# An antibody Fv against the helical face of a colicin D immunity domain

The binder covers a largely helical surface of a colicin D immunity protein domain-containing protein from Actinomycetes. On one side, a helix displays two arginines among phenylalanine, methionine and alanine side chains. On the other, a phenylalanine pair lies within an acidic stretch that runs on into a loop.

Target sequence: MPENTGVGRQIAALRSFVAGSITGAELESVWFAGRRLAMAQGERVRQPFERMLDDVFFILEDEYCGDPALRGPEDLSDGAMQVRLESELDRLAALDGPP

Starting Fv: VH: EVQLQQSGAELVKPGASVKISCKASGYTFDDYSHNWVKQSRGKSLEWIGYIRADRGRTNYNQRFKGKATLTVDKSSSTAYIQLNSLTSEDSAVYYCARNRYSDNTFADYWGQGTSVTVSS VL: DIVMTQTTSSLSASLGDRVTISCRASQDIYYILNWYQQKPDGTVKLLLYYADLLSSGVPSRFSGSGSGTDYSLTISNLEPEDIATYYCQQKRRGLITFGGGTKLEIK

A model of the two together, with the target as the first chain:
């Protein structure tokens, strides 16, 4: 997807975070802004990509806090989150075609 | 049609417990999370917690830990809140409301509310 | 916790008026701001989500705006059924908080 789409921004933010080039807080900021844009523009993606985006949403809501100072003992560390999100991106790389 | 039908009003004594039901219809229960919200007379809405129907996972407002217990019965598509050790401060209207599983930032349908009155 | 503030608790306006209800967050909530209408009988309905996206079946005279910490709901061409209390609500990090509400009366 083009970098101007909400979904495109979400995927780019995931890749940047996994690569270590943005912080967890920056990931959250770009992720939710991208989700809002995708909803506003009526963007549609194939079901396997939609499921991955939903899985990431719930990891961000239930399992991770991007600000380490606000992080609880059951929240994923940045390293654990990078591993977790890399696994999600690898699932998508095994699929044929774009989002 | 999506509906969240709550159980009727409760009049209870201090120290008792009450269990409020929220029966869902018109949608796949397991695809949603269900919030509970308290509103004391003349006051704002106060979030109690939510429960995910698919795994029973809960998230509580710290203020209600030990006061409220959220459960679901997937076979009857019903969410429950149990309120324990009731005091006059627990007198309020209690709402259930659903969030989509895929995006639980907003509650798109609400129950009619259940009035709980704790008489001293 | 993120505190949501609606500084106007009560508002009186005439039929046909345009009104704006404000909501401020104590920290950035990244557009995760929703608006609910509570009718006098207690019925609650979602109006707007993600700051400005209109919920299904809600008239276009309702609109939202804002970013960061400052958000607003605008109601154009007030109608009698708009008598209600309006609440903003945020959800960040699994924590949901509501504003204090703004009661709209039509004179």
């Amino acid at each position: 997807m083009p970098e101007n789409t909400g979904v495109g921004r979400q995927i780019a933010a995931l890749r940047s975070f996994v690569a270590g080039s943005i912080t967890g807080a920056e990931l959250e900021s770009v992720w939710f802004a991208g989700r809002r844009l995708a909803m506003a523009q009526g963007e549609r993606v194939r079901q396997p990509f939609e499921r991955m985006l939903d899985d990431v949403f719930f990891i961000l809501e239930d399992e991770y806090c991007g600000d380490p100072a606000l992080r609880g003992p059951e929240d994923l560390s940045d390293g654990a989150m990078q591993v977790r999100l890399e696994s999600e991106l690898d699932r998508l790389a095994a699929l044929d075609g774009p989002p | 049609e999506v509906q969240l039908q709550q159980s009727g009003a409760e009049l209870v004594k201090p120290g008792a417990s009450v269990k409020i039901s929220c029966k869902a219809s018109g949608y796949t229960f397991d695809d949603y999370s269900h919030n509970w919200v308290k509103q004391s007379r003349g006051k704002s809405l106060e979030w109690i917690g939510y429960i995910r129907a698919d795994r029973g996972r809960t998230n509580y407002n710290q203020r209600f830990k030990g006061k409220a217990t959220l459960t679901v019965d997937k076979s009857s598509s019903t969410a429950y809140i149990q309120l324990n050790s009731l005091t006059s401060e627990d007198s309020a209207v209690y709402y259930c409301a659903r969030n989509r599983y895929s995006d639980n930032t907003f509650a798109d349908y609400w129950g009619q509310g259940t009035s709980v009155t704790v008489s001293s | 916790d993120i505190v949501m503030t609606q500084t106007t608790s009560s508002l009186s306006a005439s039929l046909g008026d345009r009104v704006t209800i404000s909501c401020r967050a104590s920290q950035d909530i990244y557009y995760i701001l929703n608006w609910y209408q509570q009718k006098p009988d207690g019925t609650v309905k979602l109006l707007l989500y993600y700051a400005d996206l209109l919920s299904s079946g809600v008239p276009s005279r309702f609109s939202g705006s804002g970013s960061g910490t400052d958000y607003s709901l605008t109601i154009s061409n007030l109608e009698p059924e708009d008598i209600a209390t309006y609440y903003c609500q945020q959800k960040r990090r699994g924590l949901i908080t509501f504003g204090g509400g703004t009661k709209l009366e039509i004179k």

Residues are numbered sequentially along each chain, not by an antibody numbering scheme. All structures and effects on binding come from computational prediction, not from measurement. Each mutant is compared with the parent, meaning the best design up to that point.

## The light chain at target Arg36

Light-chain Y31G + Y50L is predicted to weaken binding greatly. In the parent, both tyrosines lie against target Arg36, and Tyr50 also touches Met39 and hydrogen-bonds to Arg36 through its backbone. The mutant cannot be placed reliably on the target. Aromatic rings pair well with arginine, so removing both probably costs an anchor, though their shares cannot be separated.

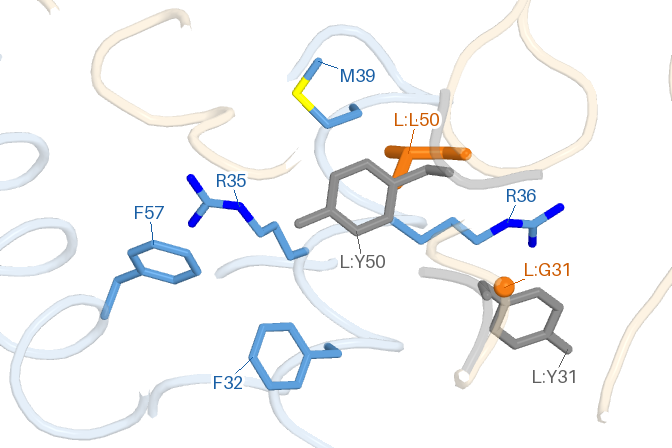
Light-chain Y31G + Y50L near target Arg36 and Met39, with old side chains in gray, new ones in orange and target residues in blue. Throughout, dashed lines are the polar contacts of just the one model drawn; only those that persist from model to model count as bonds in the text.

Heavy-chain Y50E + light-chain Y50H is a much poorer predicted binder, again without a dependable pose. Heavy-chain Tyr50 only grazes target Asp62, but a glutamate there could repel it. Histidine offers target Arg36 and Met39 a smaller, more polar ring than light-chain Tyr50 does. Either change could be responsible.

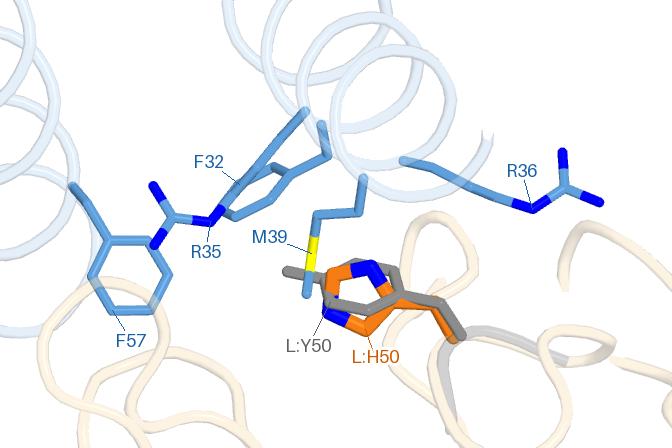
Light-chain Y50H near target Arg35, Arg36 and Met39.

## CDR-L3 and the acidic stretch

Light-chain R93K leaves predicted binding essentially unchanged. Like the arginine, the lysine rests on target Cys65, and it adds a salt bridge to Asp75 and a backbone-to-backbone hydrogen bond with Glu61. Meanwhile heavy-chain Arg52 loses its salt bridge to target Asp62, and heavy-chain Tyr101 leaves target Phe58. Gains and losses may cancel, and the parent is retained.

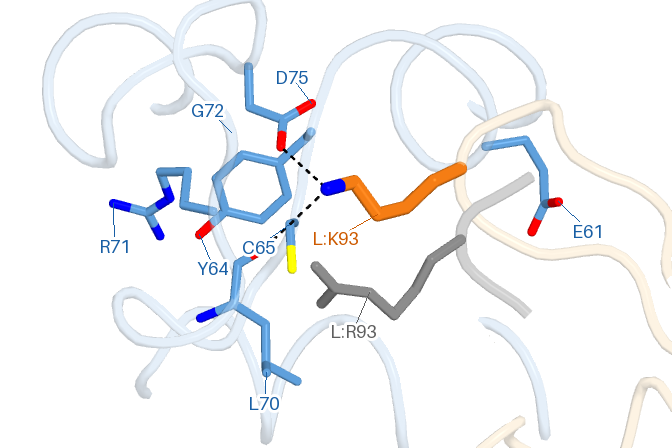
Light-chain R93K with target Glu61, Cys65 and Asp75.

Light-chain L53V + R93T is predicted to weaken binding. The parent's Leu53 covers target Met39 and Ala40, while its Arg93 reaches target Cys65. Both replacements are shorter, and threonine gives up a positive charge near an acidic region. With no trustworthy pose for the mutant, lost reach and charge are only possible explanations.

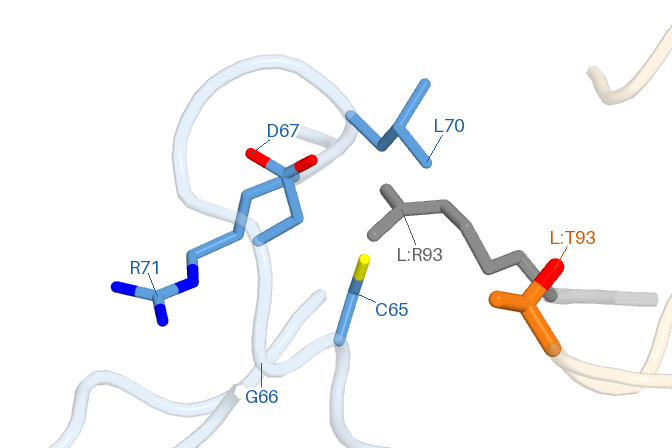
Light-chain R93T near target Cys65, Asp67 and Leu70.

Light-chain G94K gives a better predicted binder and becomes the parent. The glycine scarcely meets target Glu61. The lysine forms a backbone-to-backbone hydrogen bond with that residue, lies against target Asp62 and hydrogen-bonds to its backbone. A long, positive side chain appears to suit this acidic edge, enough to outweigh losing the same two heavy-chain contacts as with R93K.

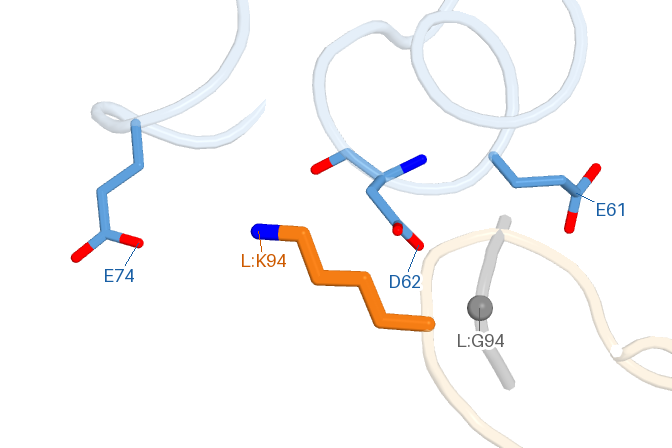
Light-chain G94K with target Glu61, Asp62 and Glu74.

Predicted binding weakens with heavy-chain N99R + light-chain K91N. The new heavy-chain arginine forms a salt bridge with target Glu61, where asparagine had no stable contact. However, light-chain Lys91 had bridged both target Glu61 and Asp62, and its replacement only brushes Phe57 and Glu61. Heavy-chain Asp103 also loses target Arg35 and Phe57. These losses seem to outweigh the new bridge and several contacts gained elsewhere.

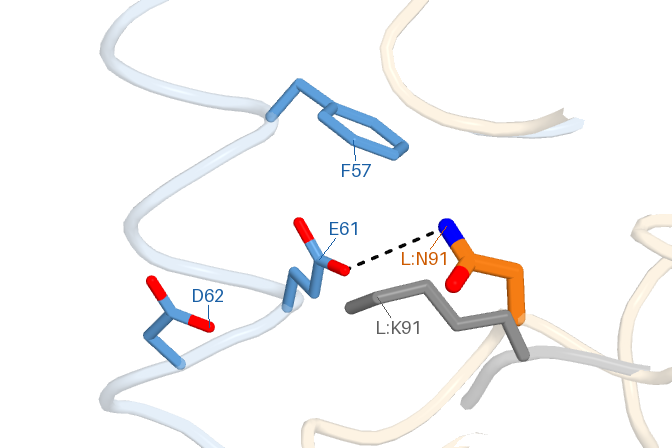
Light-chain K91N with target Phe57, Glu61 and Asp62.

## CDR-L2 and the helix bearing target Met39

Light-chain Y49I + L53A is a poorer predicted binder. Isoleucine at framework position 49 keeps the tyrosine's contact with target Met39, but alanine no longer reaches Met39 or Ala40 as Leu53 did. Uncovering this nonpolar patch is a plausible cause, despite new CDR-L3 contacts with target Leu70 and Asp75.

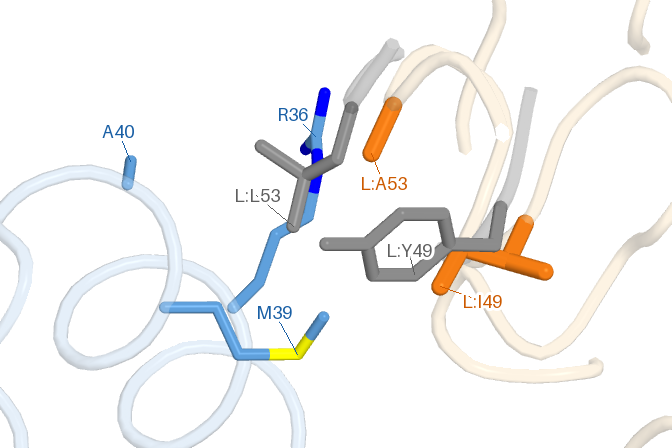
Light-chain Y49I + L53A with target Arg36, Met39 and Ala40.

With light-chain Y50Q + D52W, predicted binding weakens sharply. Both original residues hold target Arg36, Tyr50 by packing and a backbone hydrogen bond, and Asp52 by a salt bridge. No reliable pose emerges. The pair removes a ring and a complementary charge from around the same arginine, and the bulky tryptophan may also be hard to accommodate.

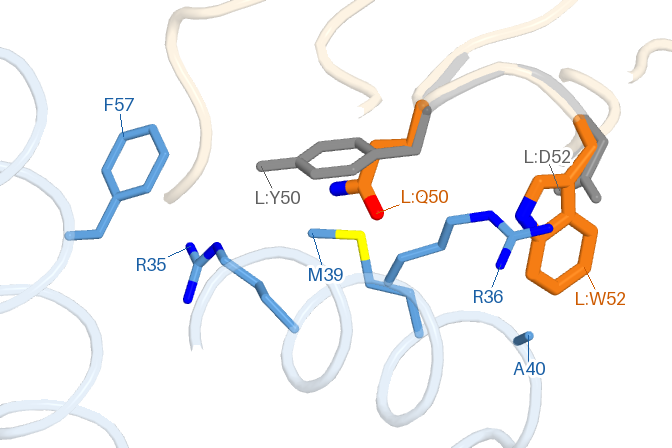
Light-chain Y50Q + D52W near target Arg36 and Met39, with the mutant laid onto the parent's pose.

Light-chain I32Q + Y50T is predicted to weaken binding. Glutamine still meets target Phe32, although it is a more polar partner than isoleucine. Threonine touches target Arg36 but lacks the tyrosine's Met39 contact and backbone hydrogen bond. Heavy-chain Asp103 also leaves target Phe57, and light-chain Tyr30 leaves target Glu28, suggesting a generally looser fit.

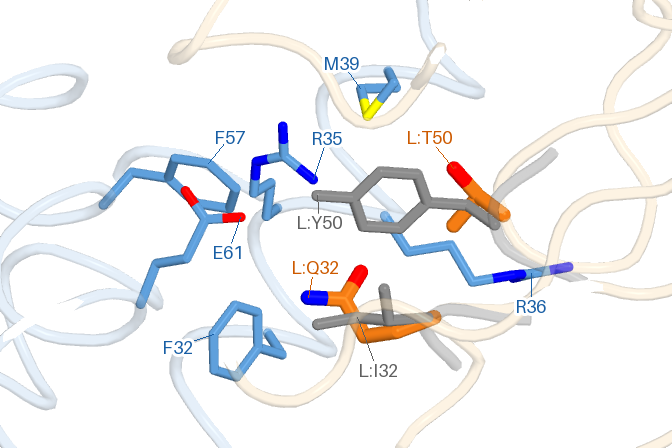
Light-chain I32Q + Y50T with target Phe32, Arg36 and Met39.

Heavy-chain N104Q + light-chain Y50R yields a far poorer predicted binder. In the parent, heavy-chain Asn104 lies against target Phe58, and light-chain Tyr50 against target Arg36 and Met39. The mutant's pose is too uncertain to interpret, but an arginine facing target Arg35 and Arg36 would be expected to repel them.

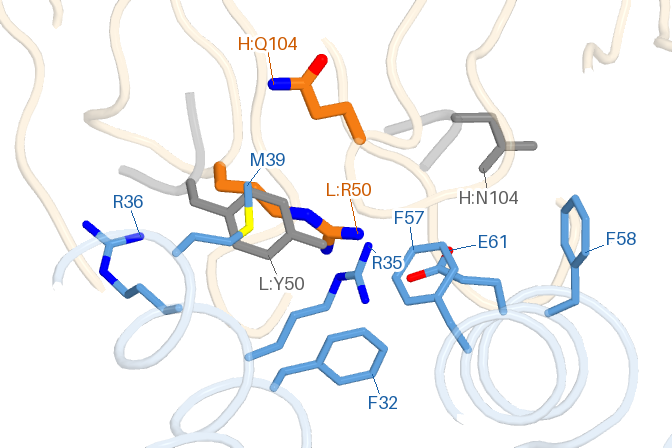
Heavy-chain N104Q + light-chain Y50R near target Arg35, Arg36, Phe58 and Glu61.

## CDR-H3 and the surrounding loops

Heavy-chain N104Q + light-chain Y30L is predicted to strengthen binding, and both changes pass into the parent. Heavy-chain residue 104 exchanges target Phe58 for Glu61, against which it packs and makes a backbone hydrogen bond. Light-chain Leu30 keeps the tyrosine's contacts with target Glu28 and Ser29 but drops Phe32. Heavy-chain Arg100 gains a salt bridge to target Glu50 and heavy-chain Ser102 meets target Asp54, although heavy-chain Asp103 comes close to the like-charged target Glu61.

Neither change can be credited alone. The result does suggest that light-chain Y50R was the more harmful member of the preceding pair.

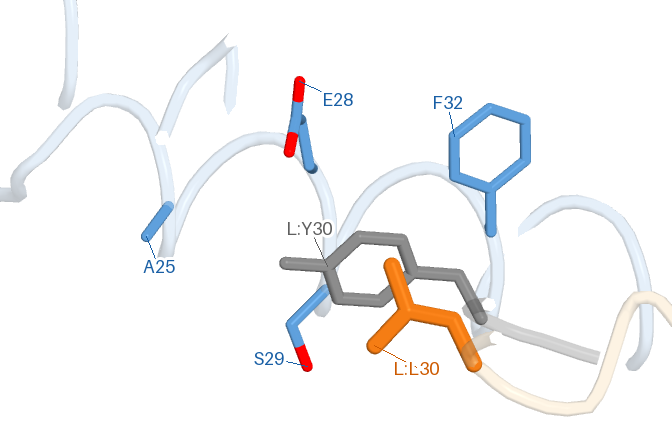
Light-chain Y30L with target Glu28, Ser29 and Phe32.

Heavy-chain N99R + S102G is a better predicted binder and replaces the parent. Position 99 has no stable target contact before or after. Ser102 packs against and hydrogen-bonds to target Asp54, whereas glycine only skims Asp54, Phe57, Phe58 and Glu61. The contacts do not explain the gain. Added loop flexibility or added positive charge near an acidic surface might contribute.

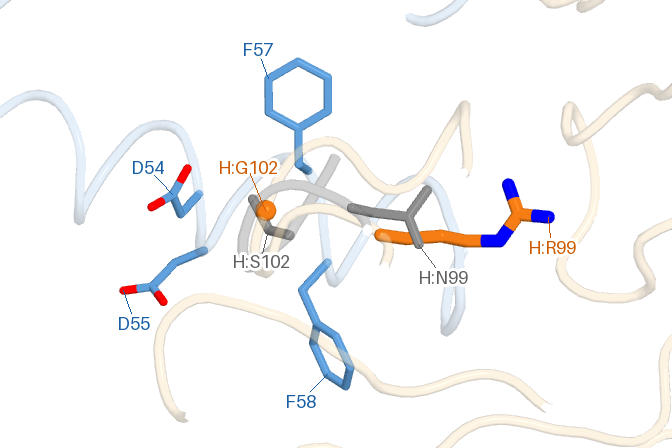
Heavy-chain N99R + S102G near target Asp54, Phe57 and Phe58.

Heavy-chain S33Y + light-chain K91N is predicted to weaken binding severely. The tyrosine reaches target Phe58, which serine did not, but the asparagine gives up the salt bridge from light-chain Lys91 to target Asp62. The pose shifts toward new Met39 contacts, while heavy-chain Tyr50, Arg52 and Asp103 lose target Asp62, Phe58 and Phe57, respectively. Both mutants carrying K91N fare worse, which implicates the lysine without isolating it.

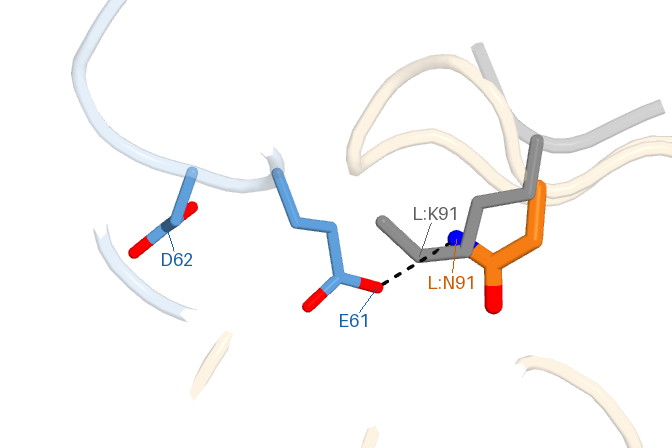
Light-chain K91N with target Glu61 and Asp62.

Light-chain Y50F + R93N is also a much poorer predicted binder. Phenylalanine preserves the packing and backbone hydrogen bond to target Arg36, while trading Arg35 for Met39. Asparagine stays on target Cys65 but loses the Asp75 salt bridge that Arg93 makes in this parent. CDR-H3 contacts also change, with heavy-chain Arg100 losing target Glu50 and heavy-chain Arg99 gaining target Glu61. The missing charge, the missing hydroxyl or both may matter.

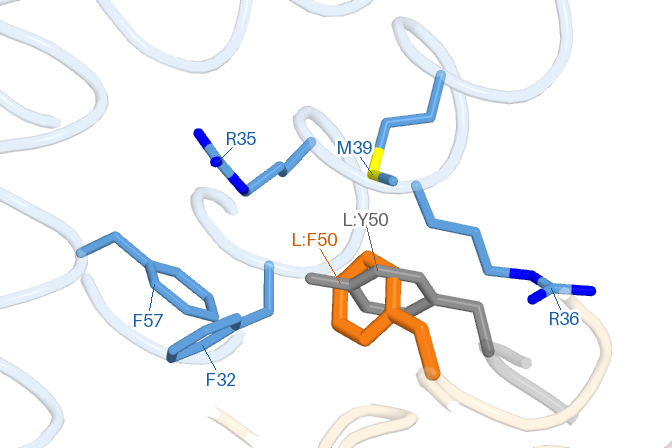
Light-chain Y50F with target Arg35, Arg36 and Met39.

Predicted binding is weaker for heavy-chain D31V + G102V. Position 31 remains marginal, near target Arg51, but loses a charge complementary to it. Val102 packs against target Glu50 and Leu53, away from the residues that glycine skimmed, and heavy-chain Gln104 loses its backbone hydrogen bond to target Glu61. A branched side chain may displace the loop in a way that new contacts elsewhere do not repay.

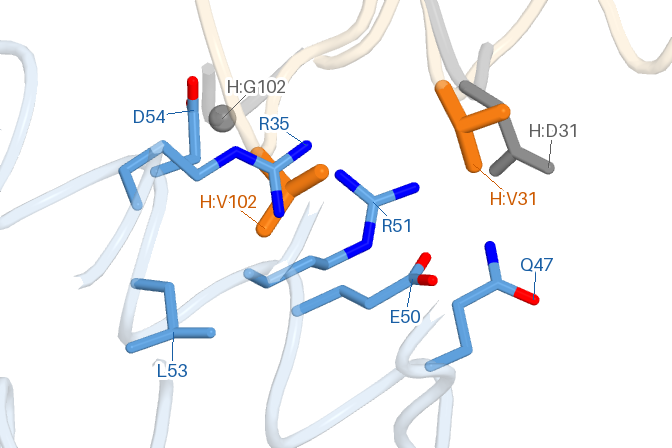
Heavy-chain D31V + G102V with target Glu50, Arg51 and Leu53, with the parent laid onto the mutant's pose.

## CDR-L1 over target Glu28 and Phe32

Light-chain L30D is predicted to weaken binding greatly. Leucine rests on target Glu28 and Ser29, whereas aspartate hardly reaches Ser29. CDR-H3 contacts shift too, and heavy-chain Gln104 loses its hydrogen bond to target Glu61. As a single change, this ties the decline to position 30, probably through lost packing and a negative charge placed near target Glu28.

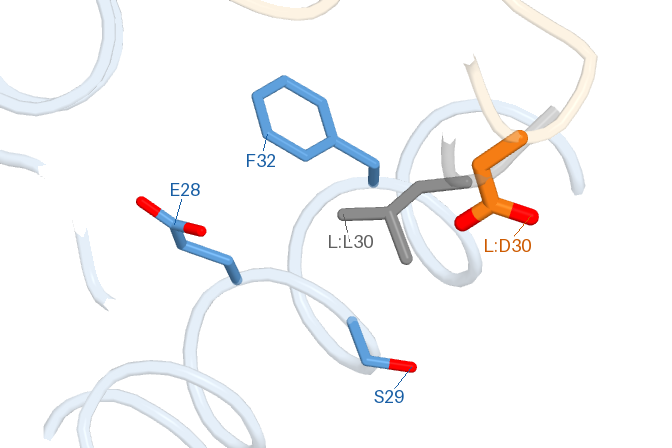
Light-chain L30D with target Glu28, Ser29 and Phe32.

Light-chain L30N + Y31F likewise produces a far poorer predicted binder. Asparagine makes only glancing contact with target Glu28, Ser29 and Phe32, while phenylalanine keeps the tyrosine's contact with target Arg36. Because asparagine is neutral, poor packing by a short polar residue could explain both this result and L30D, although loss of the Tyr31 hydroxyl may contribute here.

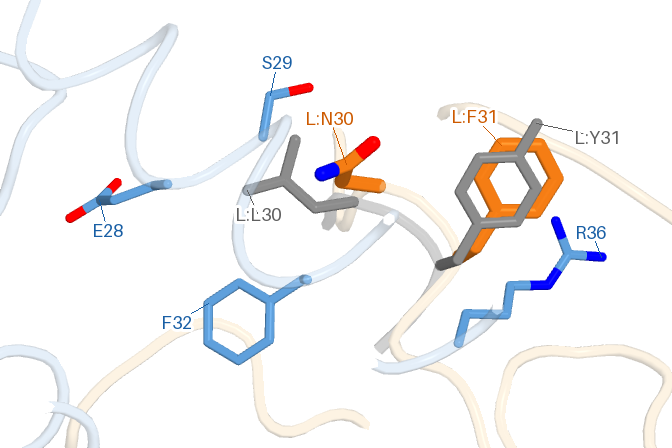
Light-chain L30N + Y31F with target Glu28, Ser29, Phe32 and Arg36.

Light-chain I32V has no appreciable effect on predicted binding, and the parent stands. Valine lies against target Phe32 as isoleucine does, and light-chain Leu30 now touches that ring as well. The site seems to tolerate a slightly smaller aliphatic side chain.

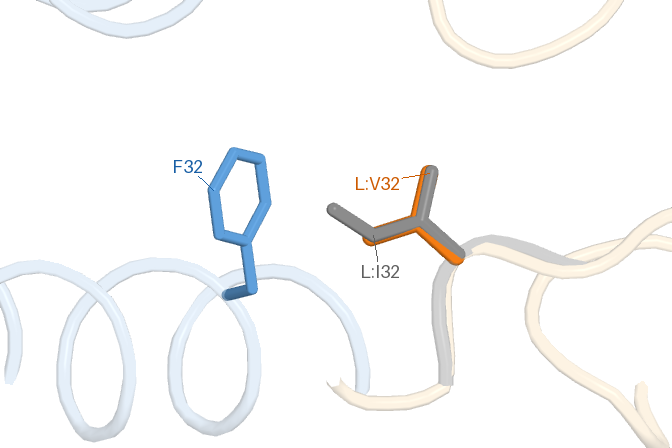
Light-chain I32V with target Phe32.

## The assembled interface

The best design carries heavy-chain N99R + S102G + N104Q and light-chain Y30L + G94K. It is a far better predicted binder than the starting Fv, although its modelled interface is only moderately confident.

Final Fv: VH: EVQLQQSGAELVKPGASVKISCKASGYTFDDYSHNWVKQSRGKSLEWIGYIRADRGRTNYNQRFKGKATLTVDKSSSTAYIQLNSLTSEDSAVYYCARRRYGDQTFADYWGQGTSVTVSS VL: DIVMTQTTSSLSASLGDRVTISCRASQDILYILNWYQQKPDGTVKLLLYYADLLSSGVPSRFSGSGSGTDYSLTISNLEPEDIATYYCQQKRRKLITFGGGTKLEIK

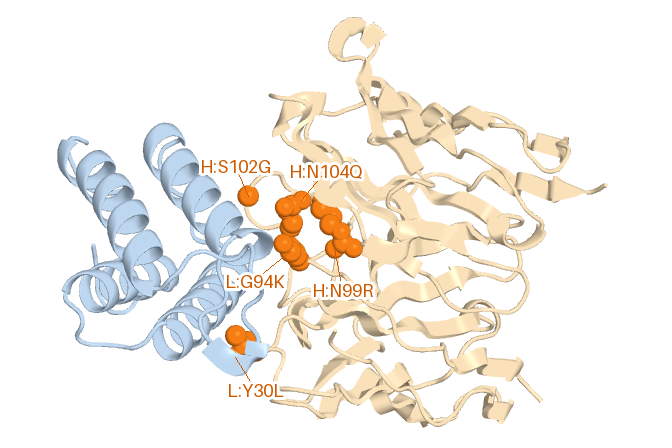
The whole final complex, with the target in pale blue, the binder in pale orange and side chains that differ from the start as orange spheres.

On the arginine-bearing helix, the predictions favor aromatic and aliphatic cover supported by complementary charges. Light-chain Tyr31, Tyr50 and Asp52 surround target Arg36, and heavy-chain Asp103 pairs with target Arg35. Every mutant replacing light-chain Tyr50 is a poorer predicted binder, though each carries a second change. Target Met39 and Ala40 appear to need the reach of light-chain Leu53, target Phe32 accepts isoleucine or valine at light-chain 32, and target Glu28 and Ser29 suit leucine at light-chain 30.

On the acidic side, the predictions favor long, positive side chains in CDR-L3. Light-chain Lys91, Arg93 and Lys94 form salt bridges with target Asp62, Asp75 and Glu74, respectively, and lysine serves about as well as arginine at 93. In the heavy chain, Arg100 pairs with target Glu50, Arg52 and Arg57 cover target Phe58, and Gln104 hydrogen-bonds to target Glu61, with glycine at 102 in the favored loop.

The predictions argue against short polar residues at light-chain 30 and, less directly, against replacing light-chain Tyr50, shortening light-chain Leu53, neutralizing light-chain 91 or 93, or placing a branched side chain at heavy-chain 102.